The starting design was an 88-residue helical minibinder against the bacterial DNA-binding protein HU. All structures and binding outcomes described here were computed, not measured.

Target sequence: MTKQDLVNGAAQSAGVTKKAASEVLESVLGMITKSLKGGSNVTITGFGTFRVSKRAARTGVNPRNPSEKIKIPAMKLPAFKAGKSLKDAVR

Starting design: DHMIVMLGSQILSTVERLDDSGFIKDDQMNRILRMGDDAMANPGNKRIVRDLISAARAAVRDAQREDGPDNPDAIRLRQLLDQLEGLL

Structure prediction before any mutation:
Amino acid sequence: MTKQDLVNGAAQSAGVTKKAASEVLESVLGMITKSLKGGSNVTITGFGTFRVSKRAARTGVNPRNPSEKIKIPAMKLPAFKAGKSLKDAVR
Amino acid sequence: DHMIVMLGSQILSTVERLDDSGFIKDDQMNRILRMGDDAMANPGNKRIVRDLISAARAAVRDAQREDGPDNPDAIRLRQLLDQLEGLL
């Protein structure tokens, strides 16, 4: 299922144009992105939480050559934690 | 020692996959990564390796509590931790 499939289905279900449904979806996705960039989670009750995983900088070991140290930079990784209702529905 | 380093690497990769699903808090994740680095740098130090196992088992329990017993990364992580513990 693609983004366009979601737009088409939402437009039909809500009784709106595909253009209107597309604009709403783009706006929602943009607001999620902006919130995560600003350091705030986005929780959709009954669905899940969009969040950022923050990993500190560290010095690791190359498993193929353990005497070699590897500098691993700090990272921010977007993540999604599925809510209970969504997990139960997929089971 | 080589097997311990390779298992440590696989354990960290598997923990990272669990974190991608949002099961692990940032401070818990960063602690496990640091402990994994220490264990892989010091595979002969059984205490350091046991500390990693204990911390990573906590992540397995959290994932199973949140997502149930059938989460494939939690199952894989538990298997890797059992193998690593068996080498000590």
């Amino acid at each position: 299922m693609t983004k366009q499939d979601l737009v088409n289905g939402a437009a039909q279900s809500a009784g709106v144009t595909k253009k209107a449904a597309s604009e709403v979806l783009e706006s929602v996705l943009g607001m999620i992105t902006k919130s995560l960039k600003g350091g705030s989670n986005v929780t959709i009750t009954g669905f899940g939480t969009f969040r950022v995983s923050k990993r500190a900088a560290r010095t690791g070991v190359n498993p193929r050559n353990p005497s070699e140290k590897i500098k691993i930079p700090a990272m921010k990784l977007p993540a999604f934690k599925a809510g209970k209702s969504l997990k139960d529905a997929v089971r | 020692d080589h097997m311990i380093v390779m298992l440590g690497s696989q354990i960290l990769s598997t923990v990272e996959r669990l974190d991608d699903s949002g099961f692990i808090k940032d401070d818990q994740m960063n602690r496990i990564l640091r402990m994994g680095d220490d264990a892989m740098a010091n595979p002969g130090n059984k205490r350091i390796v046991r500390d990693l196992i204990s911390a990573a088992r906590a992540a397995v329990r959290d994932a199973q509590r949140e997502d149930g017993p059938d989460n494939p990364d939690a199952i894989r992580l538990r298997q890797l931790l059992d193998q690593l513990e068996g080498l000590l």

The binder's first two helices lay along a positively charged stretch of HU's strands. Binder Glu16, Asp19 and Asp20 formed salt bridges with target Arg55, while binder Asp26 and Asp37 paired with target Arg51 and Arg58, respectively. The binder's Asp26 and Asn30 also hydrogen-bonded to HU's backbone. At one end, binder Val5, Met6, Ser9 and Met40 covered a nonpolar patch formed by target Val61, Pro63 and Pro66. From the third helix, binder Glu66 reached target Lys81 and Lys87.

## Step 1: Asn30Phe and Glu66Gln

Together, Asn30Phe and Glu66Gln were predicted to destabilize the complex severely. Binder Asn30, in the second helix, had hydrogen-bonded to the backbone of target Lys54 and Ala56, which a phenyl ring cannot do. Glutamine removed the charge that binder Glu66 had offered target Lys81. Either loss may have mattered, but the variant could not be placed reliably on HU, and it was dropped.

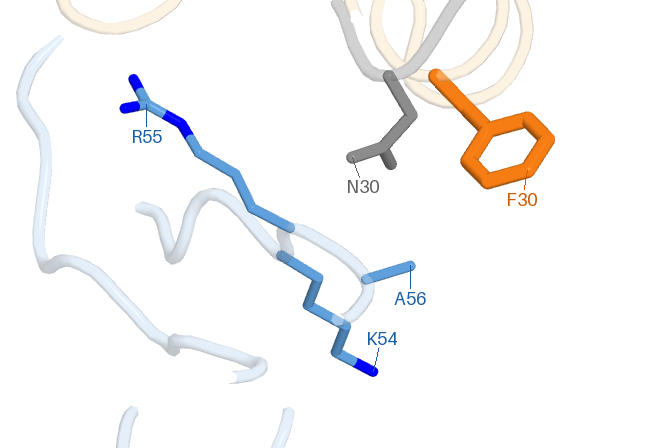
Asn30Phe, with the old side chain in gray, the new one in orange, and target Lys54, Arg55 and Ala56 in blue. Each close-up shows one of several predicted models, with close polar atoms joined by dashes; a bond that most other predictions lack is treated as absent in the text.

## Step 2: Val5Ile and Ser13Pro

Computed binding held roughly steady with Val5Ile and Ser13Pro, both in the first helix. Isoleucine rested against target Pro63 and Pro66 as valine had, and binder position 13 had no lasting contact in either form. Binder Met29 replaced Glu16 in packing against target Arg55, while binder Asp19 and Met40 let go of target Ser53 and Pro63, respectively. Neither substitution was kept.

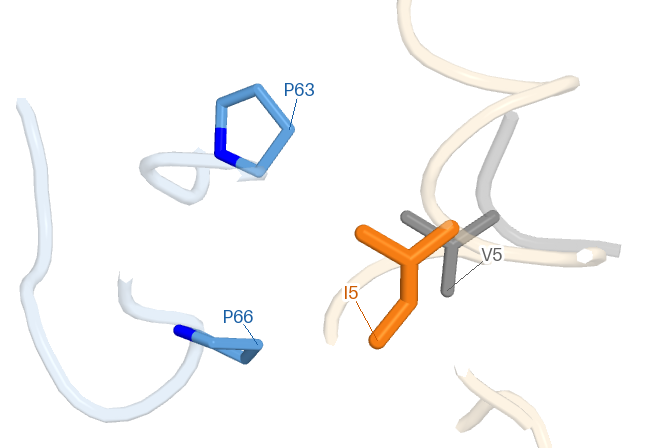
Val5Ile beside target Pro63 and Pro66.

## Step 3: Asn30Asp and Met40Trp

With Asn30Asp and Met40Trp, computed binding went down sharply. No dependable bound structure emerged, so the causes could only be inferred. Aspartate lacks the amide that lets asparagine donate a hydrogen bond to HU's backbone, and tryptophan may have been too bulky where methionine had met target Val61 and Pro63. The pair was discarded.

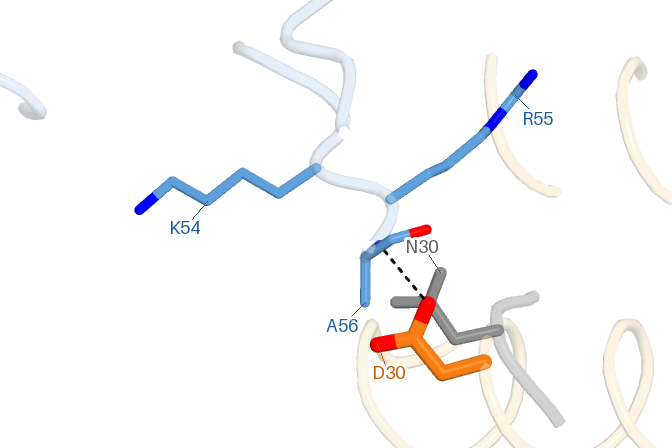
Asn30Asp with target Lys54, Arg55 and Ala56.

## Step 4: Phe23Tyr

Phe23Tyr left computed binding essentially unchanged. Phenylalanine, in the loop after the binder's first helix, had made no consistent contact with HU. Tyrosine added a hydroxyl but only grazed target Lys81 and Lys87, and the starting design remained the best so far.

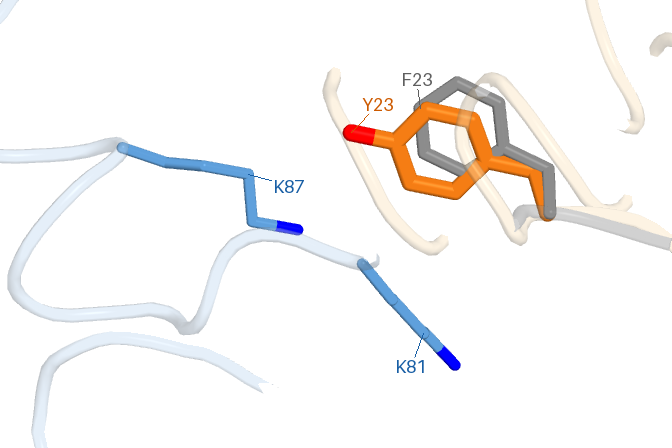
Phe23Tyr near target Lys81 and Lys87.

## Step 5: Pro69Ala

Pro69Ala was predicted neither to stabilize nor to destabilize the complex appreciably. Alanine allows more backbone freedom than proline, but this binder loop position did not engage HU with either residue. Proline was retained.

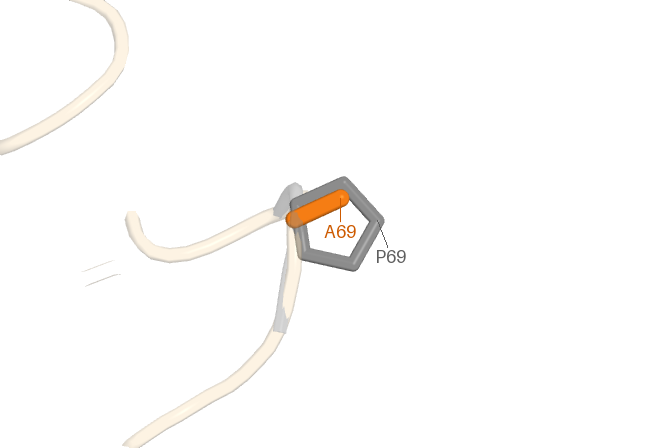
Pro69Ala, with the old binder overlaid on the new pose and no target residue near enough to draw.

## Step 6: Ile75Val

Computed binding stayed about level after Ile75Val. Neither side chain at this site in the fourth helix had a stable contact with HU. A salt bridge appeared between binder Asp67 and target Lys87 without evident benefit, and the substitution was not adopted.

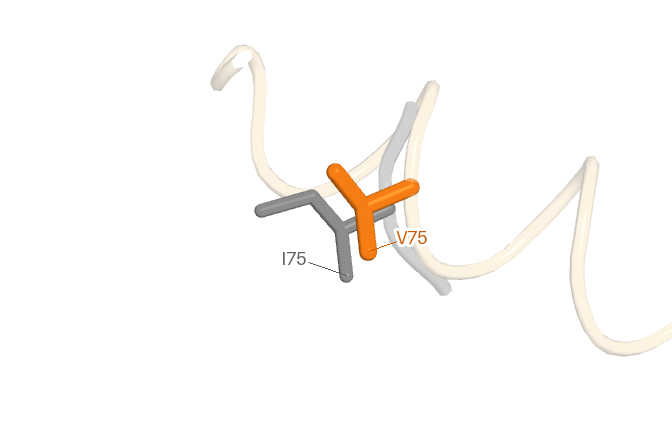
Ile75Val, with no target residue close enough to show.

## Step 7: Asp19Gln and Phe23Tyr

Asp19Gln combined with Phe23Tyr was predicted to stabilize the complex greatly. Binder Asp19, in the first helix, had hydrogen-bonded to target Ser53 and paired with Arg55. The longer, neutral glutamine lay against Ser53, made a backbone hydrogen bond with target Arg51, and hydrogen-bonded to Arg55 and the backbone of target Lys54. Binder Tyr23 now formed a hydrogen bond with target Lys87.

Elsewhere, binder Asp20 picked up a hydrogen bond to target Ser53, and binder Asp67 a salt bridge to Lys87. The backbone hydrogen bonds linking binder Asn30 to Lys54 and binder Glu66 to Lys87 were lost.

Since Phe23Tyr alone had changed little, the gain probably came from glutamine or its cooperation with tyrosine. An amide can both donate and accept hydrogen bonds, which suits an exposed strand. Both substitutions were carried forward in the new best design so far.

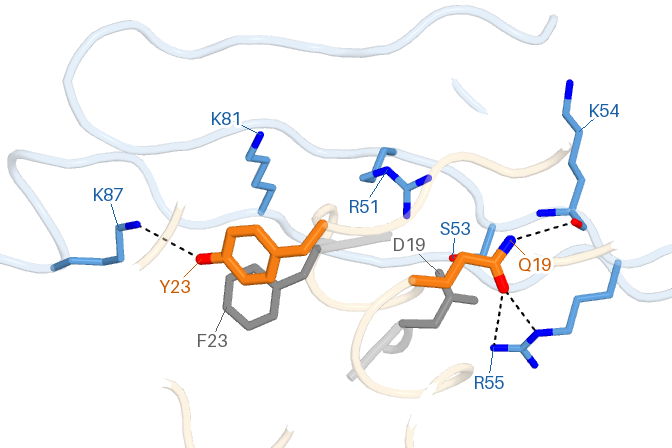
Asp19Gln and Phe23Tyr with target Arg51, Ser53, Lys54, Arg55, Lys81 and Lys87.

## Step 8: Gln19Lys and Asp26Met

Gln19Lys and Asp26Met sent computed binding far below that of the best design so far. Lysine brought positive charge to a site facing target Arg51 and Arg55. Methionine could reproduce neither aspartate's salt bridge with Arg51 nor its hydrogen bond to the backbone of target Lys54. Repulsion and lost polar contacts were plausible causes, although the bound arrangement was too uncertain to inspect. Both substitutions were rejected.

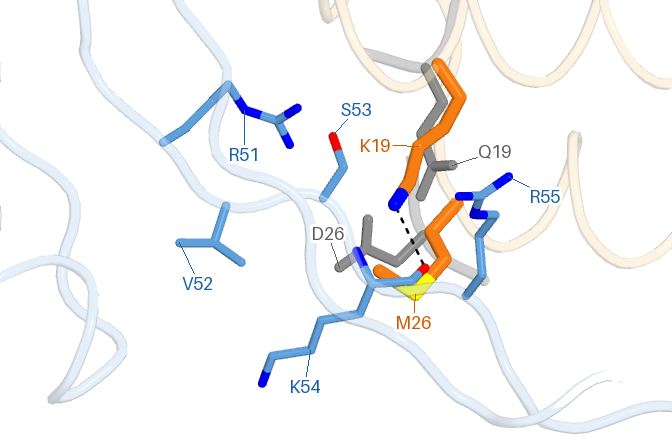
Gln19Lys and Asp26Met alongside the target stretch from Arg51 to Arg55.

## Step 9: Val5Ile

On its own, Val5Ile made little difference to computed binding. The larger side chain met the same target prolines, Pro63 and Pro66, suggesting that valine already covered them adequately. Binder Tyr23 also settled against target Lys81, but the variant was not taken forward.

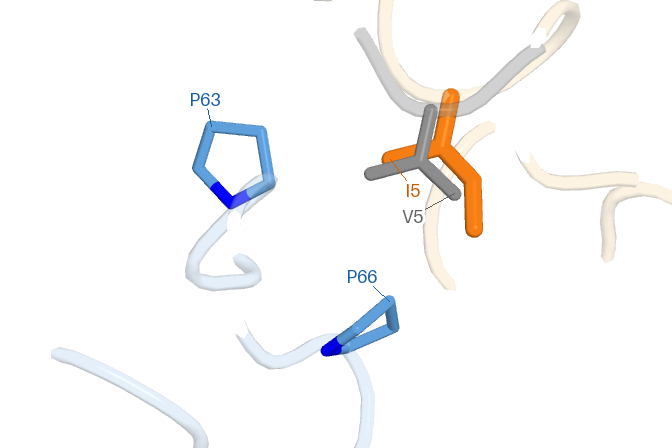
Val5Ile with target Pro63 and Pro66.

## Step 10: Val15Ile

The predicted stability of the complex was much the same with Val15Ile. Although it belonged to the first helix, this binder position made no regular contact with HU before or after gaining a carbon. Valine stayed.

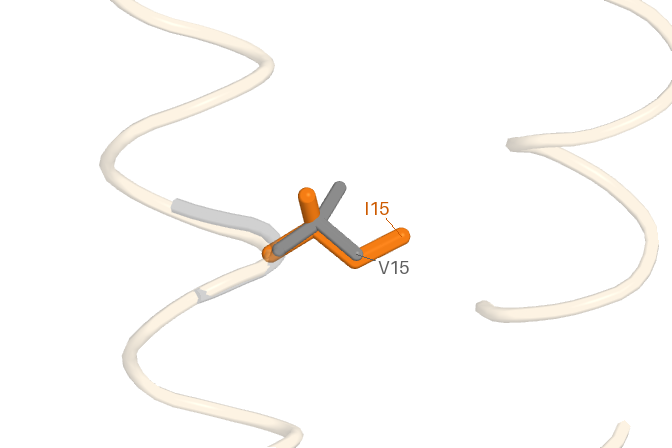
Val15Ile, with no target residue within drawing range.

## Step 11: Tyr23Ser

Tyr23Ser was predicted to destabilize the complex strongly. Serine kept a hydroxyl but was apparently too short to reach target Lys87, and that hydrogen bond disappeared. Other contacts shifted as well: binder Asp20 lost target Ser53 and binder Leu33 lost target Arg55, while binder Glu16 traded a backbone hydrogen bond with Arg55 for a salt bridge with target Arg58. The ring may therefore have helped to seat the wider interface. Tyrosine was kept.

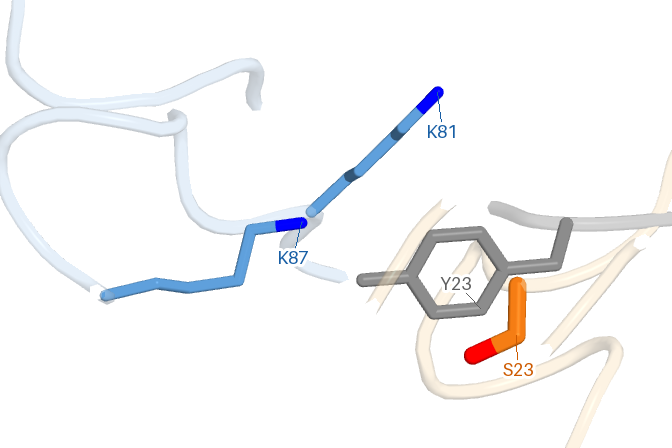
Tyr23Ser with target Lys81 and Lys87.

## Step 12: Ile24Val

Computed binding went up with Ile24Val. Neither residue touched HU consistently, so the contacts did not explain the gain. One possibility was that a smaller side chain helped the loop carrying binder Tyr23 to settle. Val24 joined Gln19 and Tyr23 in the best design so far.

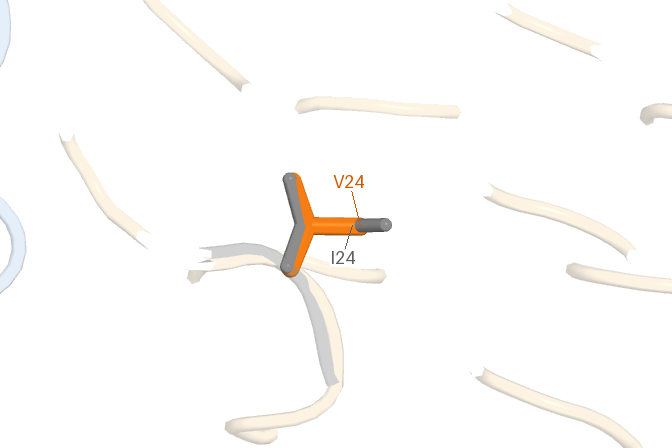
Ile24Val, with no target residue near enough to appear.

## Step 13: Gln19Asp and Ser21Asn

A large drop in computed binding followed Gln19Asp and Ser21Asn. Aspartate recovered its salt bridge with target Arg55 but lacked glutamine's backbone hydrogen bonds with target Arg51 and Lys54, and it took over target Ser53 from binder Asp20. Binder position 21, in the first helix, only brushed target Phe80 and Lys81 in either form. Losing glutamine was thus the likelier cause, though it was not tested alone. Neither substitution was retained.

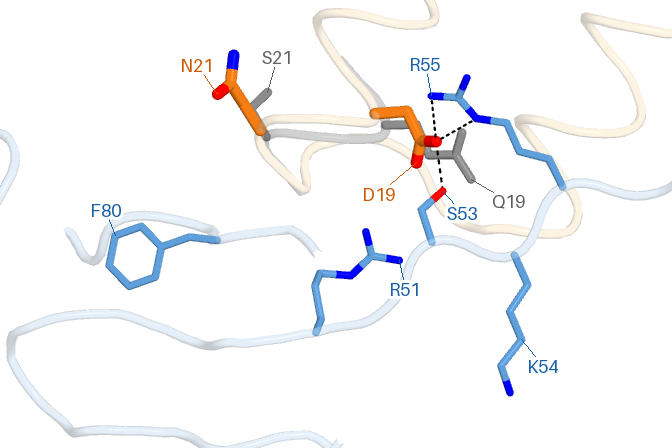
Gln19Asp and Ser21Asn with target Arg51, Ser53, Lys54, Arg55 and Phe80.

## Step 14: Asp26Trp and Met40Trp

Asp26Trp and Met40Trp, both in the second helix, were predicted to destabilize the complex heavily. The first removed the carboxylate that had engaged target Arg51 and the Lys54 backbone, and the second put a large ring where methionine had met target Val61. Lost charge and crowding may both have contributed, but there was no trustworthy placement to examine. The variant was set aside.

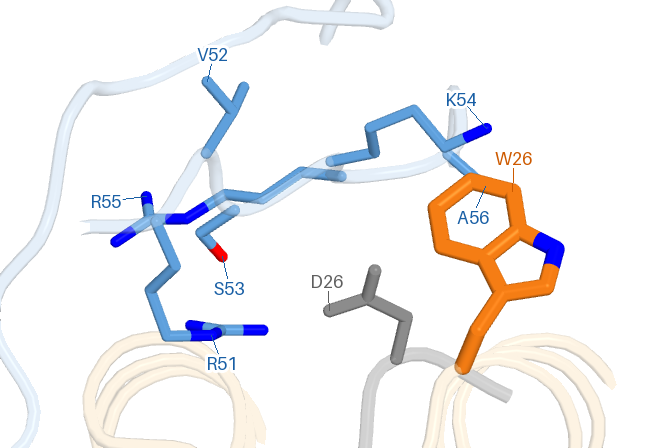
Asp26Trp beside the target stretch from Arg51 to Ala56.

## Step 15: Asn30Asp and Asp67Ala

Computed binding went down when Asn30Asp was paired with Asp67Ala. Binder Asp30 preserved the hydrogen bond to the backbone of target Ala56 and also leaned against that residue. Alanine, in the third helix, gave up the salt bridge with target Lys87 and merely skimmed it and target Arg91. That loss was the more visible explanation, though the new charge at binder position 30 could also have been costly. The best design so far stood.

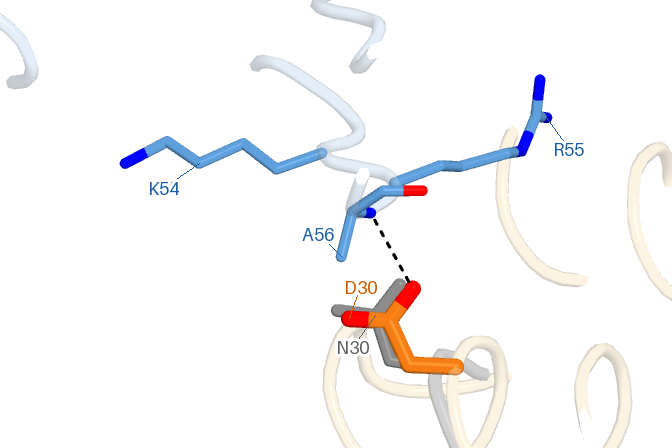
Asn30Asp near target Lys54, Arg55 and Ala56.

## Step 16: Gln19Asp and Tyr23Phe

Gln19Asp and Tyr23Phe restored two starting residues, and computed binding went down steeply. Aspartate hydrogen-bonded with target Arg51 and Ser53 but lost glutamine's bonds to target Lys54 and Arg55. Phenylalanine, lacking the hydroxyl, hardly reached target Lys87 and no longer lay against target Lys81. Binder Val24 evidently could not compensate, and the reversions were dropped.

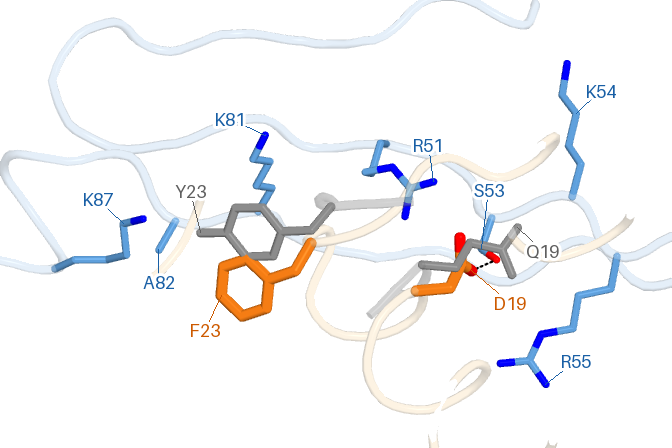
Gln19Asp and Tyr23Phe with target residues including Arg51, Ser53, Lys54, Arg55, Lys81 and Lys87.

## What the predictions favored

The best design overall carried Asp19Gln, Phe23Tyr and Ile24Val. Its computed binding was far above that of the start, and its interface was modelled with confidence.

Final design: DHMIVMLGSQILSTVERLQDSGYVKDDQMNRILRMGDDAMANPGNKRIVRDLISAARAAVRDAQREDGPDNPDAIRLRQLLDQLEGLL

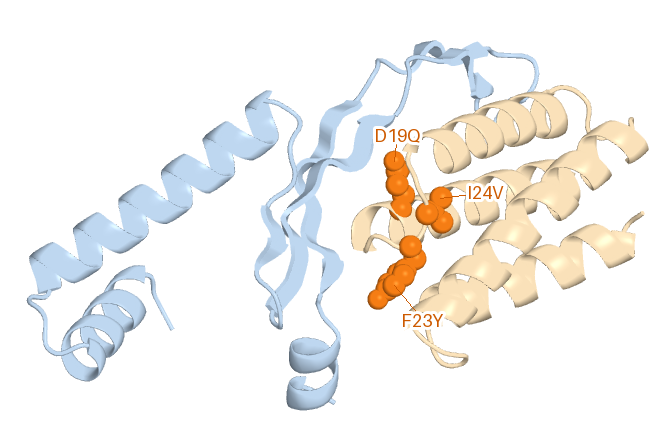
The whole final complex, with HU in pale blue, the binder in pale orange, and side chains that differ from the start as orange spheres.

The predictions favored a binder that met HU's positive charge with acidic side chains: binder Asp20, Asp26, Asp37, Glu66 and Asp67 paired with target Arg55, Arg51, Arg58, Lys81 and Lys87, respectively. Charge was not the whole answer, however. The strongest predicted binding came with a neutral glutamine at binder position 19, hydrogen-bonding along HU's strand, together with a tyrosine at 23, offering its ring to Lys81 and its hydroxyl to Lys87. Valine was preferred to isoleucine at binder position 24, for no clear reason. Binder Asn30 held HU's backbone, and moderately sized nonpolar residues at binder positions 5 and 40 covered target Val61, Pro63 and Pro66.

The clearest thing to avoid was shortening binder Tyr23 to serine. The predictions also disfavored designs with a charge at binder position 19, methionine or tryptophan at 26, phenylalanine or aspartate at 30, tryptophan at 40, or no acid at 66 or 67, although each of these was tried only alongside another substitution.